# A nanobody against Mycoplasma acyl carrier protein

This site on Mycoplasma acyl carrier protein posed a problem of mixed chemistry: exposed methionines and leucines lay among acidic side chains, so a binder had to cover greasy surface without stranding carboxylates away from water. All structures and outcomes here were computed, not measured, and would need testing at the bench.

Target sequence: MNIKTEIIAALKKATKIKITENTKISELGIDSLDLMDLIMEAEGKIGSELSDDVITSLKEKTVKDIIEEFEKIAK

Starting nanobody: DVQLVESGGGLVQPGGSLRLSCAASGDTSSIARTGWYRQAPGKQRELVATIYSDGRTRYADSVKGRFTISRDNAKNTVYLQMNSLRPEDTAVYYCNAIAARYDTFFESYWGQGTLVTVSS

This is the structural model for those sequences.
């Protein structure tokens, strides 16, 4: 599974805003419930969870940062 | 704010069973993920089981088939049924809840922990 591709595809489905690696999660126009749905789907496919510290800091993270966090837990 | 209180820990012999409870109070309507974690002395805290608001569950490989996470929405309580307990299950068990707030805000809440000791 390519985590980067999956995360970007999921984000593109959730927002009309153009996505780059440097786009902040807070800029996507996705509310926390939709974002949590995306996280739940990704965690289920990976079989691991993002930590609570990562989740509570998402508003400060970019698309690149989120992909890196998911790549960390997939190993 | 959300408050979590764990209960149900204790001393039990190998092969025994315990049921842990995580009772949530306060602003519980936005809880999206509840999980059980455990920490043995000298070790890092590890995930045991998770239940999402939509009812999906996940388990650590070390507990699959032995532990079951469930939720009673009327009581705002998440349970961990632990069967076939082994000495390596000895740990303090913590409940964690992630609440979804507006925008992209999430909040994390932890209980105080409940000690489970599995010993002869």
């Amino acid at each position: 599974m390519n985590i980067k591709t999956e995360i970007i595809a999921a984000l593109k489905k959730a927002t009309k805003i153009k996505i780059t690696e440097n786009t902040k999660i807070s800029e996507l126009g996705i509310d926390s419930l939709d974002l949590m749905d995306l996280i739940m789907e990704a965690e289920g496919k990976i079989g691991s969870e993002l930590s609570d510290d990562v989740i509570t800091s998402l508003k400060e993270k970019t698309v690149k940062d989120i992909i890196e966090e998911f790549e960390k837990i997939a190993k | 704010d959300v408050q979590l209180v764990e209960s149900g820990g204790g001393l039990v012999q190998p092969g025994g069973s315990l049921r842990l409870s995580c009772a949530a109070s306060g602003d519980t309507s936005s809880i999206a993920r509840t999980g059980w974690y455990r920490q043995a002395p000298g070790k890092q805290r590890e995930l045991v089981a998770t239940i999402y608001s939509d009812g999906r569950t996940r388990y650590a490989d070390s507990v699959k088939g032995r532990f079951t996470i469930s939720r009673d929405n009327a009581k705002n309580t998440v349970y961990l049924q632990m069967n076939s307990l082994r000495p390596e299950d000895t740990a303090v068990y913590y409940c964690n809840a992630i609440a979804a707030r507006y925008d992209t805000f999430f909040e994390s809440y932890w209980g105080q922990g409940t000690l489970v000791t599995v010993s002869s």

Numbering runs sequentially along each chain, not by an antibody scheme. Every mutation was in the binder, and each mutant was built on and compared with the incumbent, the best design up to then.

## CDR2 and the acidic rim

Once R56Y+N96G was introduced, predicted binding weakened. In CDR2, R56 had lain against target M40 and paired with target E41; tyrosine did neither. At the base of CDR3, glycine gave up a glancing contact with target D52, which also lost its hydrogen bonds to binder S108 and W110. Either loss could have mattered.

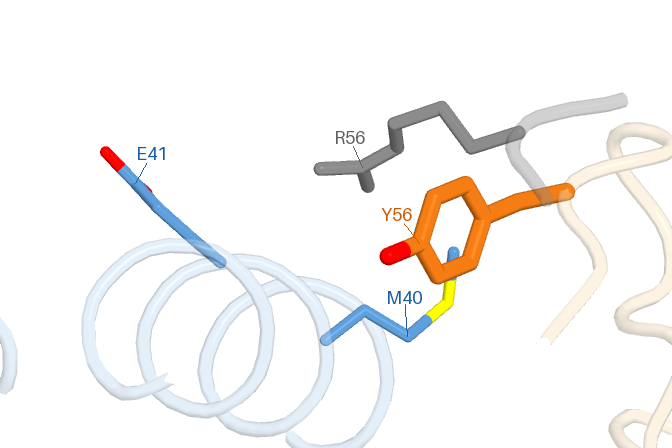
R56Y near target M40 and E41, with the old side chain gray, the new one orange and target residues blue. Dashes in these pictures mark polar contacts in a single prediction; the text counts only contacts that most of the models share.

With T50R+R58I in CDR2, the binder was expected to underperform the incumbent. R50 replaced a hydrogen bond to target E49 with a salt bridge, and position 58 shifted from target G47 to E49. However, CDR1's R33 lost target E43 and the L50 backbone, suggesting that the added arginine disturbed an existing network.

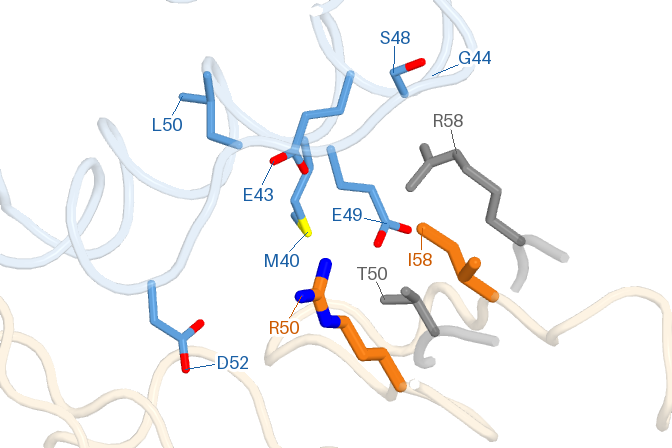
T50R and R58I near target E43, E49, L50 and D52.

## CDR3 around target S32

When CDR3 took on Y102P+F105Q, predicted engagement was enhanced, and this mutant became the incumbent. Proline, like tyrosine, only grazed target S32. Q105 stayed against target K59 and added a backbone hydrogen bond to S32, while another passed from binder D103 to T104. Proline may have steadied the loop, though neither mutation was tested alone.

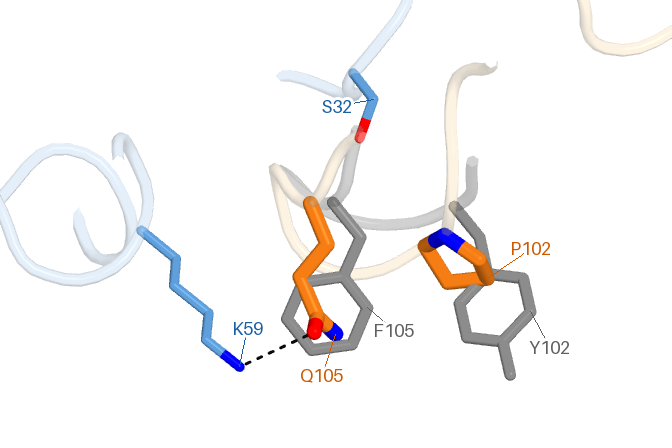
Y102P and F105Q beside target S32 and K59.

Against the target, D103G+Q105P performed far worse than the incumbent in the predictions. CDR3 position 103 remained marginal, but P105 lost both target S32 and K59. Proline has no backbone NH to donate and glycine adds flexibility, so the pair plausibly distorted the loop.

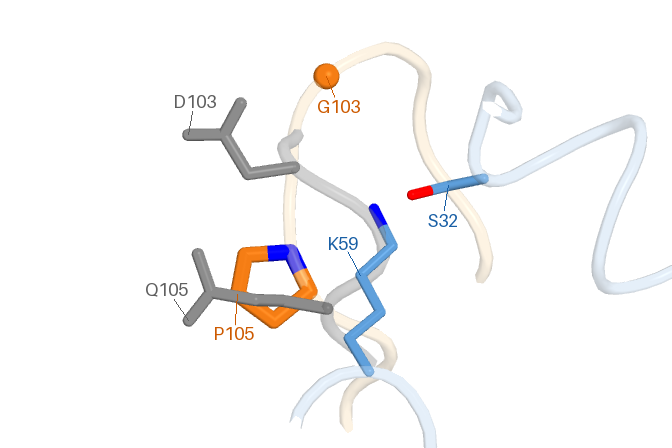
D103G and Q105P beside target S32 and K59.

Making T104P+S108N in CDR3 severely compromised modelled binding. P104 still touched target L35 but lost the backbone hydrogen bond to S32, whereas N108 kept its bond to target D52. Farther off, binder R33 lost its salt bridges to target E43 and E49, hinting that the whole interface had shifted.

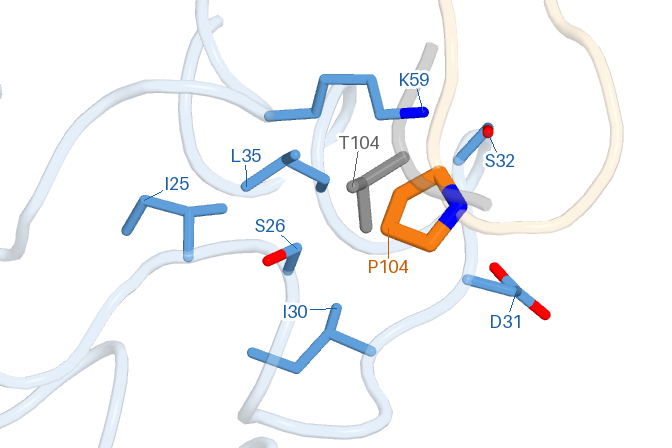
T104P among target I25, S32, L35 and K59.

Once R58N+T104V was introduced, the predicted interaction persisted essentially unaltered, and the incumbent stayed. In CDR2, R58 had by now reached the target's E43 and G47 backbone and paired with E49; asparagine offered only a hydrogen bond to E49. In CDR3, V104 kept the bond to target S32 and traded L35 for S26 and L58. The changes were either mild or offset each other.

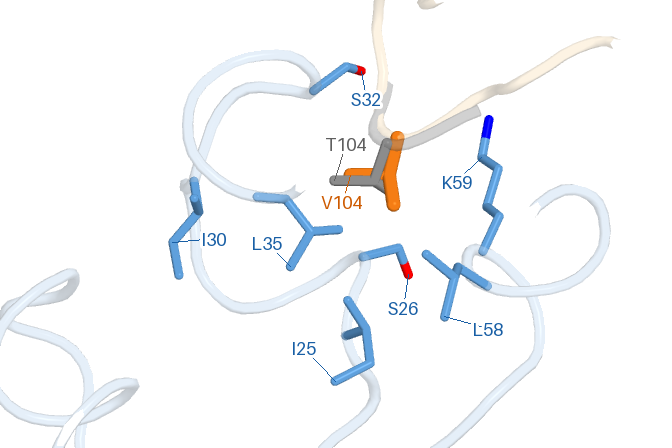
T104V among target S26, S32, L35 and L58.

With S53R+T104V, the binder was expected to outbind the incumbent, and it took over. CDR2's S53 had made no lasting contact, but arginine lay along target L33 and formed a salt bridge with D37, matching that greasy and acidic patch. V104 met target S26, L58 and K59. Since the previous valine mutant had only drawn level, R53 was the likelier contributor, though its companion mutation there clouded the comparison.

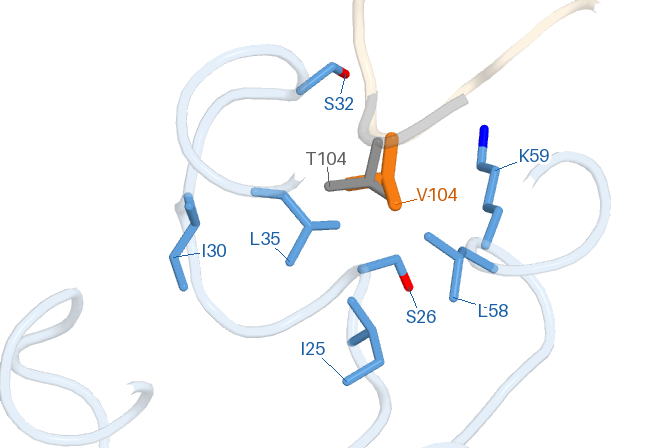
T104V beside target S26, S32, L58 and K59.

## CDR2 along the methionine-bearing helix

When the binder took on T50R+I98L, predicted engagement was impaired. R50 again paired with target E49, and binder R33 lost both E43 and E49, turning to target D52. In CDR3, position 98 moved from target D52 to M36. Both R50 mutants thus displaced R33, which suggested competition between the arginines.

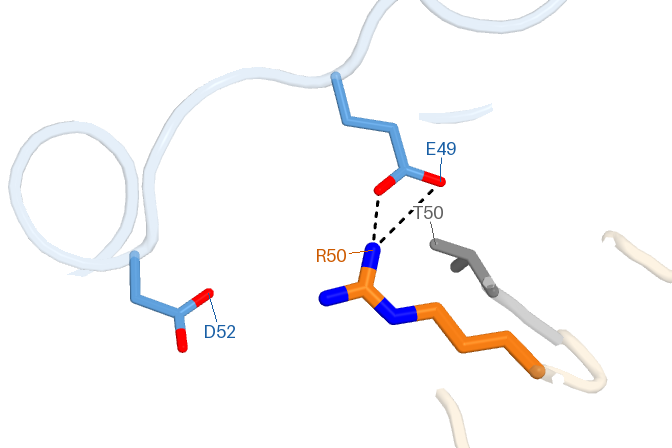
T50R near target E49 and D52.

The R53V+N96I mutant performed far worse than the incumbent in the modelling. Valine, short and uncharged, reached neither target L33 nor D37. At the CDR3 base, I96 merely brushed target D52, as asparagine had, but binder S108 lost its hydrogen bond there. Both changes may have cost something.

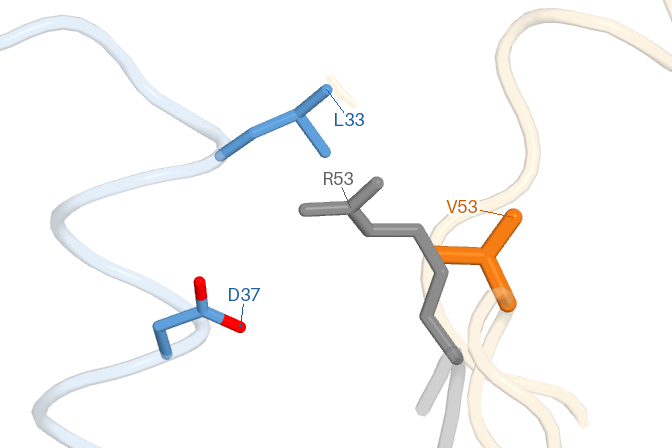
R53V near target L33 and D37.

Making Y52W+R53D in CDR2 compromised predicted binding. Tryptophan still covered target M40 but lost tyrosine's hydrogen bond to E43. D53 gave up the salt bridge to target D37 and scarcely reached L33, while binder D54 sat close to D37, probably adding repulsion.

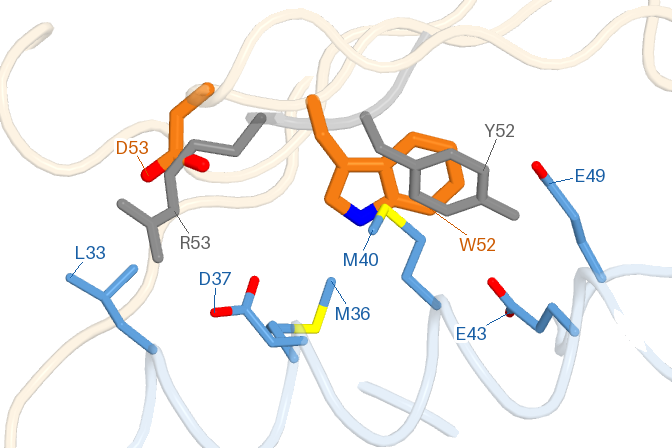
Y52W and R53D facing target L33, D37, M40 and E43.

Once Y52L+D103E was introduced, the modelled interaction weakened. Leucine in CDR2 kept target M40 but had no hydroxyl for E43, and binder R33 lost its bond to the target's L50 backbone. CDR3 position 103 stayed peripheral, making the missing tyrosine the more plausible cause.

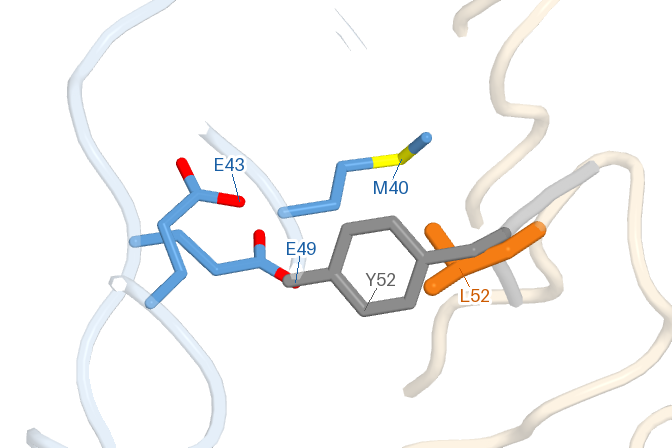
Y52L near target M40, E43 and E49.

With D54N+N96I, the binder was expected to fall short of the incumbent. N54 in CDR2 settled more closely against target M40, and I96 again only skimmed target D52. Yet binder R56 lost its salt bridge to target E41, and S108 its bond to D52. These indirect losses may have outweighed any benefit of removing a negative charge.

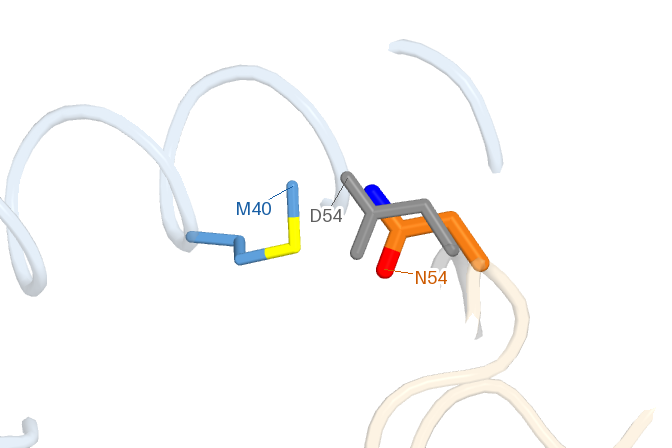
D54N beside target M40.

When CDR2 took on Y52V+R56K, predicted engagement was badly impaired. Valine retained target M40 but not E43, and lysine failed to reproduce arginine's salt bridge with target E41. Positive charge alone seemed insufficient; the reach and geometry of the guanidinium probably counted too.

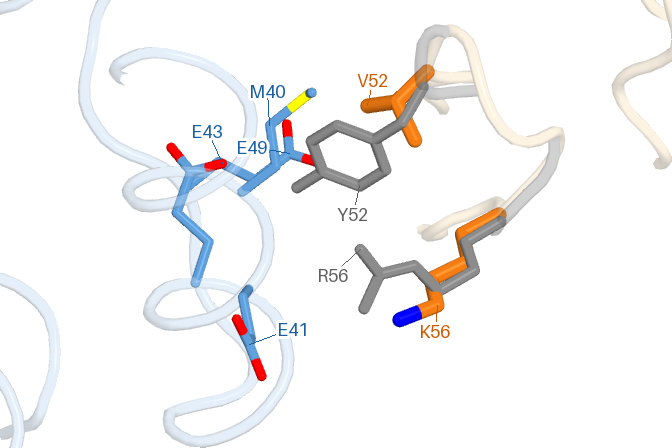
Y52V and R56K facing target M40, E41 and E43.

## CDR1 and CDR3 at the hydrophobic patch and target D52

Against the target, S30M+A32V was predicted to perform better than the incumbent, and replaced it. In CDR1, methionine rested on target L33, which serine had hardly reached, and valine kept alanine's contact with target M36. Fuller cover of these nonpolar side chains was a reasonable explanation, although binder A100 let go of target S32 and L33.

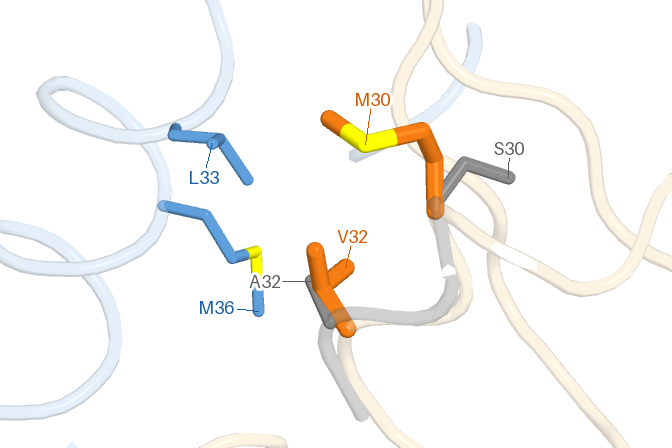
S30M and A32V against target L33 and M36.

Making N96D+S108A in CDR3 compromised computed binding. D96 placed a carboxylate near target D52, while alanine removed the hydroxyl that had bonded to it. Both changes looked chemically unfavorable beside an acid.

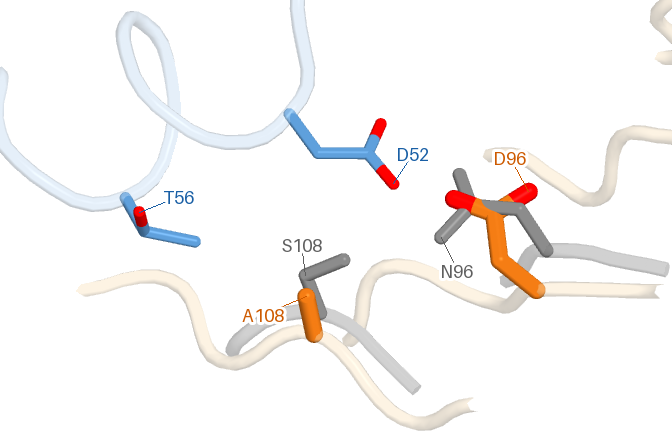
N96D and S108A near target D52 and T56.

Once M30S+Q105F restored those starting residues, predicted binding weakened. Serine in CDR1 lost target L33, and binder R33 lost its salt bridge to target E49. In CDR3, F105 kept target K59 and gained a backbone bond to S32, so its own contacts did not explain the decline. The incumbent stayed.

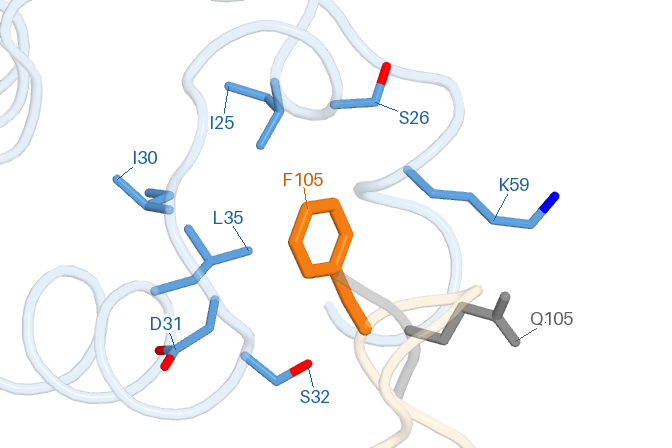
Q105F near target S32, L35 and K59.

## What the target wants

The best design carried S30M+A32V+S53R+Y102P+T104V+F105Q. It was predicted to bind far better than the start, with a confidently modelled interface.

Final nanobody: DVQLVESGGGLVQPGGSLRLSCAASGDTSMIVRTGWYRQAPGKQRELVATIYRDGRTRYADSVKGRFTISRDNAKNTVYLQMNSLRPEDTAVYYCNAIAARPDVQFESYWGQGTLVTVSS

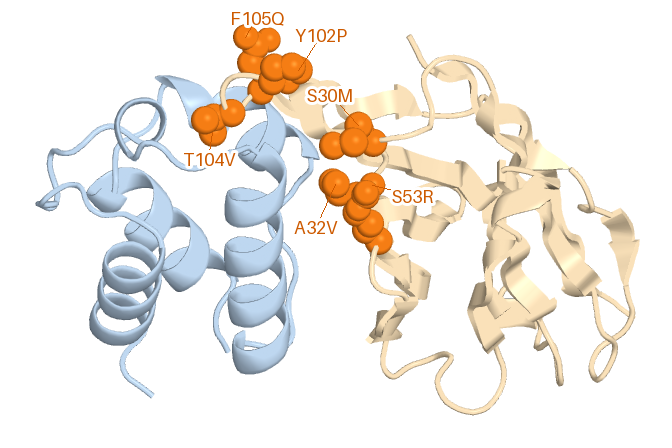
The final complex, with the target pale blue, the binder pale orange and side chains that differ from the start as orange spheres.

The predictions favored nonpolar cover for the target's hydrophobic patch: binder M30 on target L33, V32 on target M36, and the never-mutated F106 against target L35, M36, I55 and L58. They also favored arginine at binder position 53, which lay on target L33, although its D37 salt bridge was absent from the final model.

Around the acidic rim, they favored well-placed donors: binder R33 for target E43 and E49, R56 for target E41, the small T50 for target E49, and S108 and W110 for target D52. Binder position 52 did best as tyrosine, covering target M40 while bonding to E43. In CDR3, backbone bonds from binder R101 and V104 held target S32, with Q105 against target K59.

Because mutations came in pairs, the warnings are inferences. The predictions argued against proline at binder 104 or 105, though not at 102, and against arginine at 50, new acids near target D37 or D52, and replacing binder Y52, R53 or R56. Every mutant that altered binder N96 also fared worse, despite its slight direct contact, perhaps because it helped position S108 at target D52.